# An antibody Fv against a HigA antitoxin

A site that mixes charged and greasy side chains poses an awkward problem: a binder has to cover the hydrophobic ones while replacing the water it strips from their polar neighbours. The target here, a HigA family addiction module antitoxin from Halomonadaceae, offered such a surface across its helices and a connecting loop. Every structure and every verdict on binding below came from computation, with nothing measured experimentally.

Target sequence: AQKRKVIVMLFQPSHPGKMIRQNFLEPLSLTMTDLASAMDVSVSSISRIVNEKSEMTADMALRLSYVLGIDAKTWMHMQALYSLHIAEKKFTSGSLVKLNFPSEPEELGEKEFYSDL

Starting Fv: VH: DVQLQESGPSLVKPSQTLSLTCSVTGDSITDDPWSWIRKFPGNRLEYMGYVSYDGSANYNPSLKSRISITRDTSKNQYYLDLNSVTTEDTATYYCANLSNGYWGQGTLVTVSA VL: DIVLTQSPATLSVTPGNSVSLSCRASQSKTFLIHWYQQKSHESPRLLIKFLKRLMSGIPSRFSGSGSGTDFTLSINSVETEDFGMYFCQQITFDTITFGGGTKLEIK

Here is the predicted structure of the unmutated complex.
């Protein structure tokens, strides 16, 4: 199933730590220690994600999904959008080389099919 | 040691705005939510709202048309403004960090003509 | 809207005896349930988080239990320092609500 609401975050993606803090910790009056205990992880692990110092990992996304109820794929997608946004700010292509592969007539049609993915 | 201290007038006239200050020492207010709660005569507690770590606010819907909670991080203070008060707003007002269980001592505000 | 009803409103007990304080929610939902003590002229003190988690420095004679809509604060062998008001608190994403309180007093 498609997750349309994830697409809305593209123009200024937030690190998943903001969602944890503003949409869960604050409304529920939870400390980072409370969340870390529920997730069976160190407080420093939660603190680094909540303070946007570390990336969301799949393991942490699964634990957050179990504890907070938000789908693990949503946590990972938020992180991916944020990480891309940050990387794009530093990205340069000057040392990069596009590889020009030989064209085959029937393969061009297949490229159009795959580019829709 | 985190300490919270409420300050402001103890008497407010009906229709005026009740304004209180919470001064926090021992920790920065920048990274946590900070709340206001009041206790009416008869011991009923009512959650009023909080200011978020980014300065935005969240309010009890029952008060949403009359309440404003703001902060000043340079002074390490946050504030309550409650508009158009009536005698039914007479209560002891507490500032609190509910996540950590820190409460101020409370200040009694009487609304009387 | 969730209403927390605490009963009894007043509970008289002889020190040394055990008591249970009731908190009932008006709806069966998943809640975070906390318990507070407030002595005369003091601010509320958090006793128990998450239904059962005793806060640091709170005597082990205090405990919490319950499920569904019915929650209980138990005090084994009440001591004179335990007299005062007790409030339950629930938290949902929409709101924070307190019970009306139970006054624990000497018999």
């Amino acid at each position: 199933a498609q997750k349309r609401k994830v697409i809305v975050m593209l123009f200024q993606p937030s690190h998943p730590g903001k969602m944890i803090r503003q949409n869960f910790l604050e409304p529920l009056s939870l400390t980072m220690t409370d969340l870390a205990s529920a997730m069976d992880v160190s407080v420093s692990s939660i603190s680094r994600i909540v303070n946007e110092k570390s990336e969301m990992t799949a393991d942490m996304a699964l634990r957050l999904s179990y504890v907070l109820g938000i789908d693990a794929k949503t946590w990972m997608h938020m992180q991916a959008l944020y990480s891309l946004h940050i990387a794009e700010k530093k990205f340069t292509s000057g040392s990069l080389v596009k590889l020009n592969f030989p064209s085959e007539p029937e393969e061009l049609g297949e490229k159009e099919f795959y580019s829709d993915l | 040691d985190v300490q919270l201290q409420e300050s402001g007038p103890s008497l407010v006239k009906p229709s005026q705005t009740l304004s209180l200050t919470c001064s926090v020492t021992g920790d920065s207010i920048t990274d946590d939510p900070w709340s206001w709660i009041r206790k009416f005569p008869g011991n009923r507690l009512e959650y009023m709202g909080y200011v978020s770590y980014d300065g935005s606010a969240n309010y009890n819907p029952s008060l949403k048309s009359r309440i404003s909670i703001t902060r000043d991080t340079s002074k390490n203070q946050y504030y309550l403004d409650l508009n158009s008060v009536t005698t039914e707003d007479t209560a002891t007002y507490y500032c609190a960090n509910l996540s950590n269980g820190y409460w101020g001592q409370g200040t009694l505000v009487t609304v009387s003509a | 809207d969730i209403v927390l009803t605490q009963s009894p409103a007043t509970l008289s007990v002889t020190p040394g005896n055990s008591v249970s304080l009731s908190c009932r929610a008006s709806q069966s939902k998943t809640f975070l349930i906390h318990w507070y003590q407030q002595k005369s002229h003091e601010s509320p003190r958090l006793l128990i988080k998450f239904l059962k988690r005793l806060m640091s420095g709170i005597p082990s004679r205090f405990s919490g239990s319950g499920s569904g809509t019915d929650f209980t604060l138990s005090i084994n062998s009440v001591e004179t320092e335990d007299f005062g008001m007790y409030f339950c608190q629930q938290i949902t994403f929409d709101t924070i609500t307190f019970g009306g309180g139970t006054k624990l007093e000497i018999k």

Numbering is sequential along each chain, without an antibody scheme. Binder residues are marked heavy or light, and all others are the target's.

In the starting model, heavy CDR-H1 and CDR-H2 met target R21, Q22 and E26, while CDR-H3 lay against S29. The light chain covered target F24, L28 and L30 and formed salt bridges to D34. Each mutant was built on and compared with the best design so far, called the reference.

## The target loop and the polar patch at Q22 and E26

The first mutant was heavy S99->Q + light F50->W. The serine had rested against target S29, and the phenylalanine against L30 and D34. Predicted binding was essentially unchanged, and the starting design remained the reference. The glutamine kept S29, reached L30 and hydrogen-bonded to its backbone, while the tryptophan held L30 but gave up D34. A gain may have offset a loss.

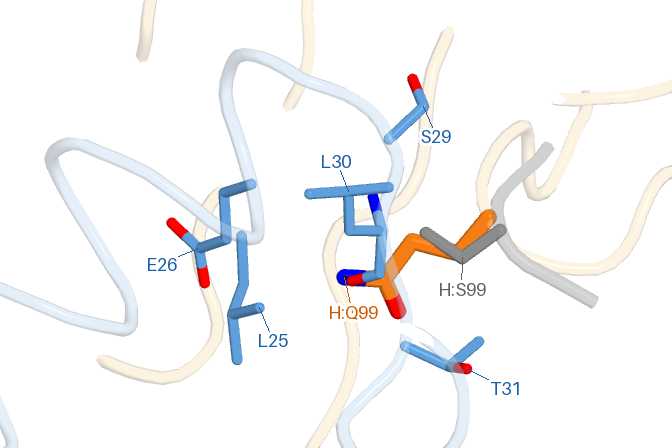
Heavy S99->Q beside target S29, L30 and T31, with the old side chain gray, the new one orange and target residues blue. These views use one predicted model apiece and draw its polar contacts as dashes; the discussion ignores those that don't recur across predictions.

Next came heavy S52->Y + heavy L98->I. The CDR-H2 serine had hydrogen-bonded to target Q22 and E26, whereas the CDR-H3 leucine only grazed S29. This mutant scored far below the reference and could not be placed reliably on the target. A tyrosine ring plausibly needed more room than the serine's position offered, although the two mutations were not separated.

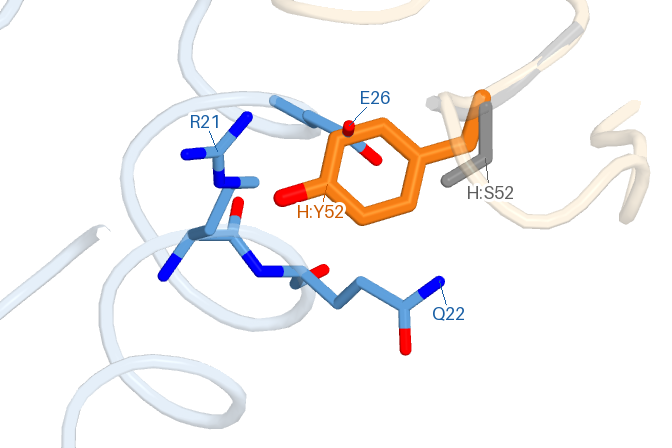
Heavy S52->Y laid onto the earlier design's pose, near target R21, Q22 and E26.

Heavy S52->Y + heavy N100->Y replaced the same hydrogen-bonding serine, this time along with a CDR-H3 asparagine that had brushed target T31. Predicted affinity fell sharply, and the binding geometry was again uncertain. As the mutation shared by both mutants, the tyrosine became the likelier cause.

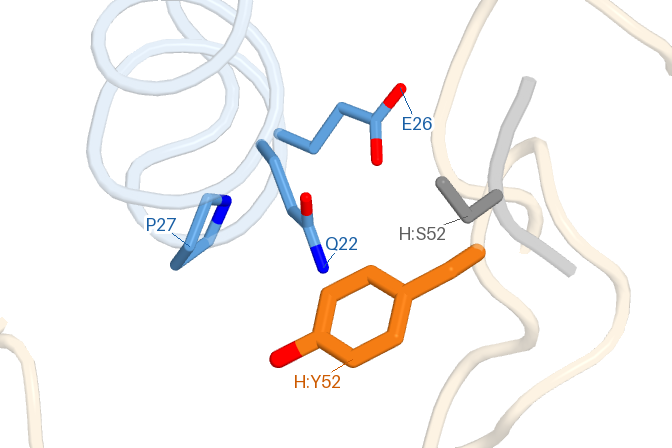
Heavy S52->Y with target Q22, E26 and P27.

In heavy S52->R + heavy S99->Y, arginine replaced the serine that bonded to target Q22 and E26, and tyrosine replaced the one against S29. The pair was predicted to be strongly deleterious, and no dependable complex emerged. Arginine could in principle pair with E26, but opposite charges help only if the side chain fits. Bulk at either position may have been responsible.

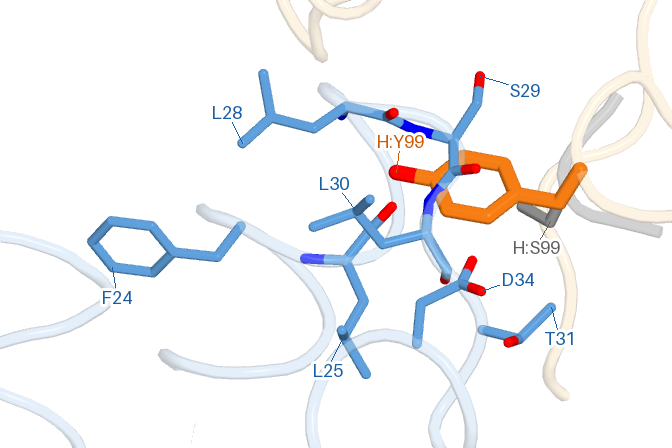
Heavy S99->Y laid onto the earlier design's pose, among target L28, S29, L30 and T31.

Heavy P33->D + heavy S52->K changed two neighbours of target E26: the CDR-H1 proline that leaned on it and the serine that bonded to it and to Q22. Predicted binding was greatly reduced, so the starting design was still the reference. With no trustworthy model of the contacts, one could only infer that the aspartate repelled E26, that the lysine was too long, or both.

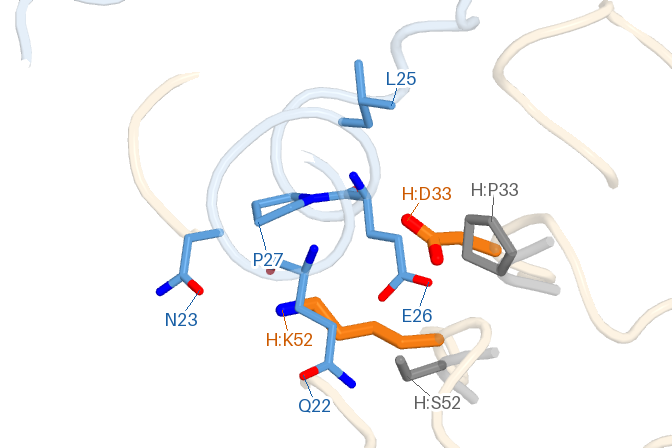
Heavy P33->D + heavy S52->K laid onto the earlier design's pose, near target Q22, E26 and P27.

## The hydrophobic patch and the neighbouring heavy loops

Heavy S99->A + light F93->L altered the serine against target S29 and a CDR-L3 phenylalanine lying on F24 and L28. The mutant was predicted to bind more tightly, and both mutations passed into the new reference. The alanine touched L30 as well as S29, and the leucine retained F24 and L28. A methyl group may have suited the edge of L30 better than a hydroxyl, and the hydrophobic patch apparently did not require an aromatic partner. Neither mutation could claim the gain alone.

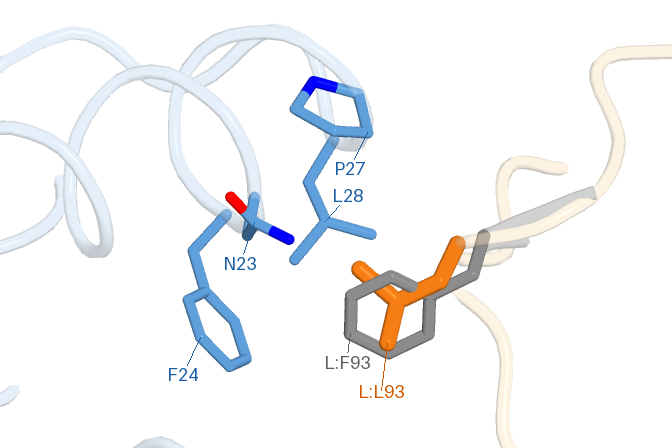
Light F93->L beside target F24, P27 and L28.

Heavy D54->N + heavy L98->N followed. In the reference, the CDR-H2 aspartate made a salt bridge to target K18 and a hydrogen bond to Q22, while the leucine skimmed S29. Predicted affinity fell steeply, leaving no credible pose. Neutralizing the aspartate would have removed the ion pair, and a polar replacement for the leucine might have disturbed the packing of CDR-H3 itself.

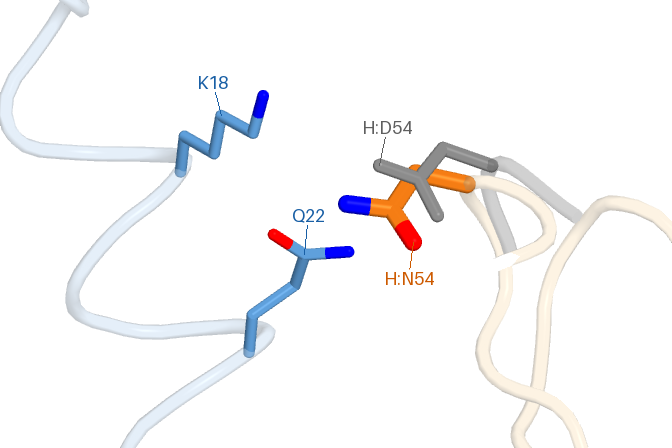
Heavy D54->N laid onto the earlier design's pose, with target K18 and Q22.

Heavy L98->F + light I91->L exchanged hydrophobic residues at the marginal contact with target S29 and at a CDR-L3 contact with L28. It scored below the reference. The phenylalanine still hardly reached S29 and the new leucine still covered L28, but heavy A99 lost its contact with L30. A small displacement of CDR-H3 could have accounted for the decline.

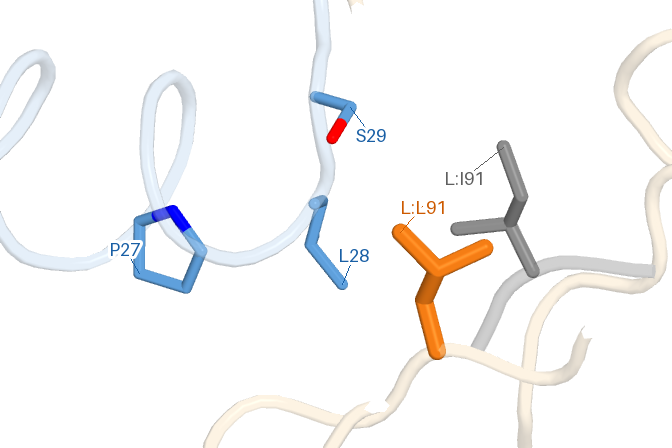
Light I91->L beside target P27, L28 and S29.

Heavy S52->A + heavy L98->I removed the hydroxyl that bonded to target Q22 and E26 and reshaped the leucine at the fringe of S29. Predicted binding was reduced. The alanine made only glancing contact with E26, although the isoleucine now settled against S29 and heavy Y50 gained P27. The added packing apparently did not make up for the lost hydrogen bonds.

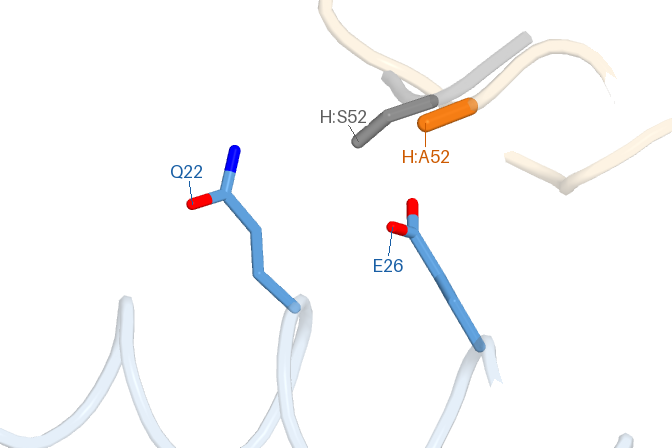
Heavy S52->A with target Q22 and E26.

Heavy L98->Y + heavy A99->L enlarged adjacent CDR-H3 residues, the first of which had grazed target S29 while the second sat against S29 and L30. This combination was predicted to bind much more weakly, and its position on the target was unresolved. Crowding against the target loop seemed plausible, though the earlier tolerance of glutamine at heavy 99 argued against a simple size limit.

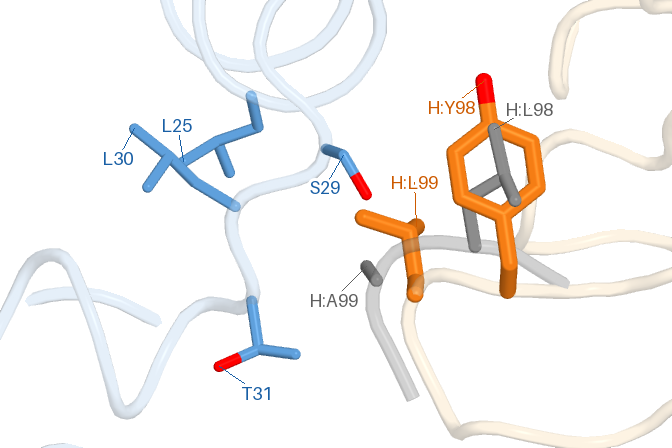
Heavy L98->Y + heavy A99->L near target S29, L30 and T31.

## The polar flanks, from D34 to R21

Heavy S52->A + light R53->D changed the serine bonded to target Q22 and E26, together with a CDR-L2 arginine that formed a salt bridge to D34. The mutant scored far below the reference, which stayed as it was. No reliable complex was obtained. Placing a carboxylate opposite D34 probably added repulsion to the loss of the serine's hydrogen bonds.

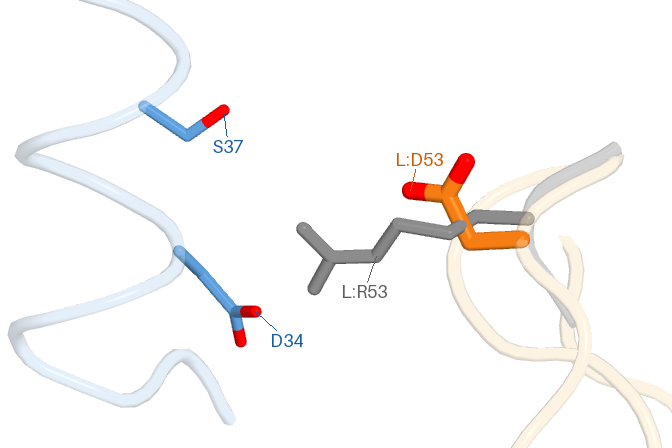
Light R53->D laid onto the earlier design's pose, with target D34 and S37.

In heavy Y53->S + light T30->R, the CDR-H2 tyrosine had lain across target R21 and Q22 while its backbone bonded to E26. The CDR-L1 threonine had no persistent contact. Predicted affinity rose, and this mutant became the reference. The serine kept the backbone bond and added side-chain hydrogen bonds to Q22 and E26, and the arginine bonded to the backbone of V67. Heavy D54 meanwhile traded its hydrogen bond to Q22 for simple packing. New polar contacts on either chain could have supplied the gain.

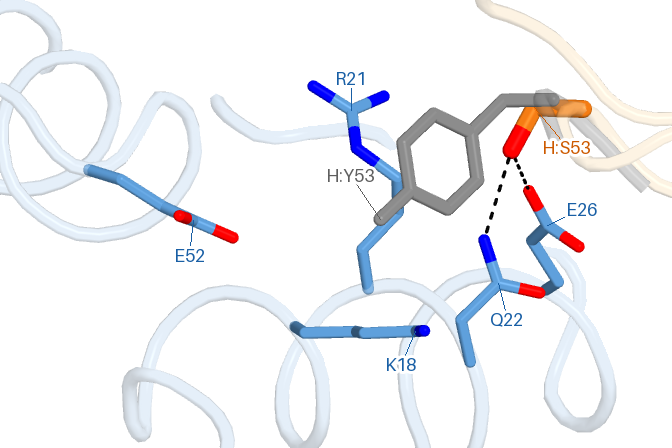
Heavy Y53->S among target R21, Q22 and E26.

Heavy D31->E + light R30->L lengthened a CDR-H1 aspartate whose backbone bonded to target R21, and replaced the arginine that reached V67. The pair was predicted to be deleterious. The glutamate kept the backbone bond and added a salt bridge to R21, but the leucine found no lasting partner. This suggested that the arginine's contact was worth more than the extra ion pair, as such pairs often contribute little when exposed to water.

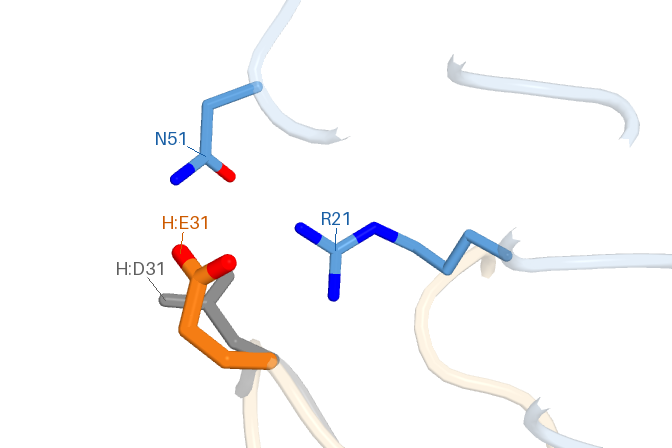
Heavy D31->E with target R21 and N51.

Heavy P33->A + heavy S52->G trimmed the proline against target E26 and the serine bonded to Q22 and E26. Predicted binding was improved, and both mutations were carried forward. The alanine still rested on E26, which the glycine scarcely touched, so the contacts alone did not explain the gain. Heavy S53 now bonded to the same target residues, perhaps making the hydroxyl at heavy 52 more dispensable than when alanine was tried there. Greater backbone freedom may also have let the loops settle.

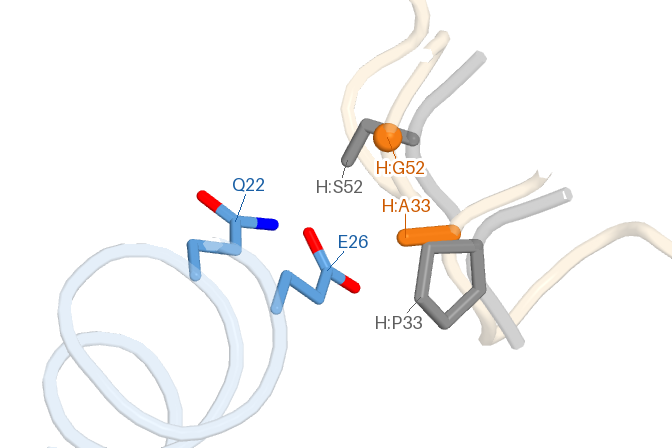
Heavy P33->A + heavy S52->G beside target Q22 and E26.

Light R53->K + light T95->S replaced an arginine that paired with target D34 and hydrogen-bonded to S37, along with a CDR-L3 threonine that made no regular contact. The change was predicted to be neutral, and the reference was retained. The lysine kept the salt bridge without the S37 bond, and the serine made no stable contact either. Positive charge therefore seemed to be the main requirement at light 53.

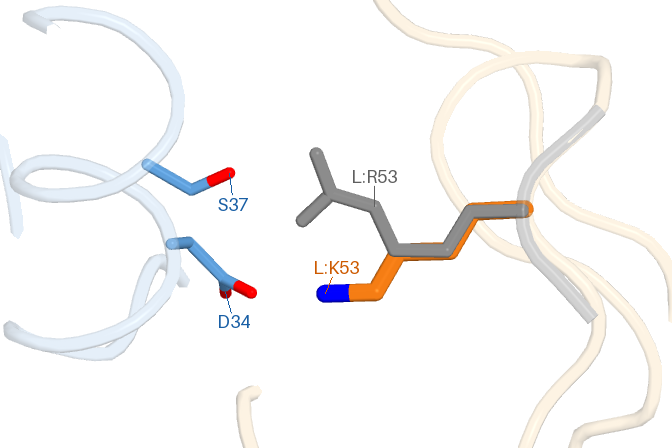
Light R53->K with target D34 and S37.

## The whole interface

The best design carried heavy P33->A + heavy S52->G + heavy Y53->S + heavy S99->A + light T30->R + light F93->L. It scored far above the starting Fv, and its interface was predicted with moderate confidence.

Final Fv: VH: DVQLQESGPSLVKPSQTLSLTCSVTGDSITDDAWSWIRKFPGNRLEYMGYVGSDGSANYNPSLKSRISITRDTSKNQYYLDLNSVTTEDTATYYCANLANGYWGQGTLVTVSA VL: DIVLTQSPATLSVTPGNSVSLSCRASQSKRFLIHWYQQKSHESPRLLIKFLKRLMSGIPSRFSGSGSGTDFTLSINSVETEDFGMYFCQQITLDTITFGGGTKLEIK

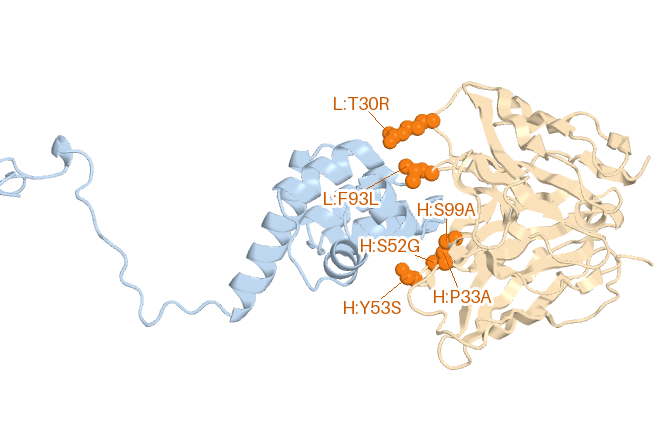
The whole final complex, with the target pale blue, the binder pale orange and side chains that differ from the start as orange spheres.

Around target Q22 and E26, the predictions favored small residues and a well-placed hydroxyl: serine at heavy 53, accompanied by glycine at heavy 52 and alanine at heavy 33. Heavy Y50 and heavy D54 packed alongside, and the backbone of heavy D31 held R21. The nonpolar surface was matched by heavy A99 against S29 and L30, light F50 against L30, light I91 against L28, and light L93 across F24, P27 and L28. On the flanks, the favored design offered basic residues, with light K49 and light R53 facing D34 and light R30 reaching the backbone of V67.

The predictions disfavored mutants with long or bulky side chains at heavy 52, new acidic residues facing E26 or D34, or joint enlargement of heavy 98 and 99. Every mutant that replaced heavy L98 also scored below its reference, despite that residue's slight contact with the target. Because mutations always came in pairs, these preferences were firmer for the combinations than for any single residue.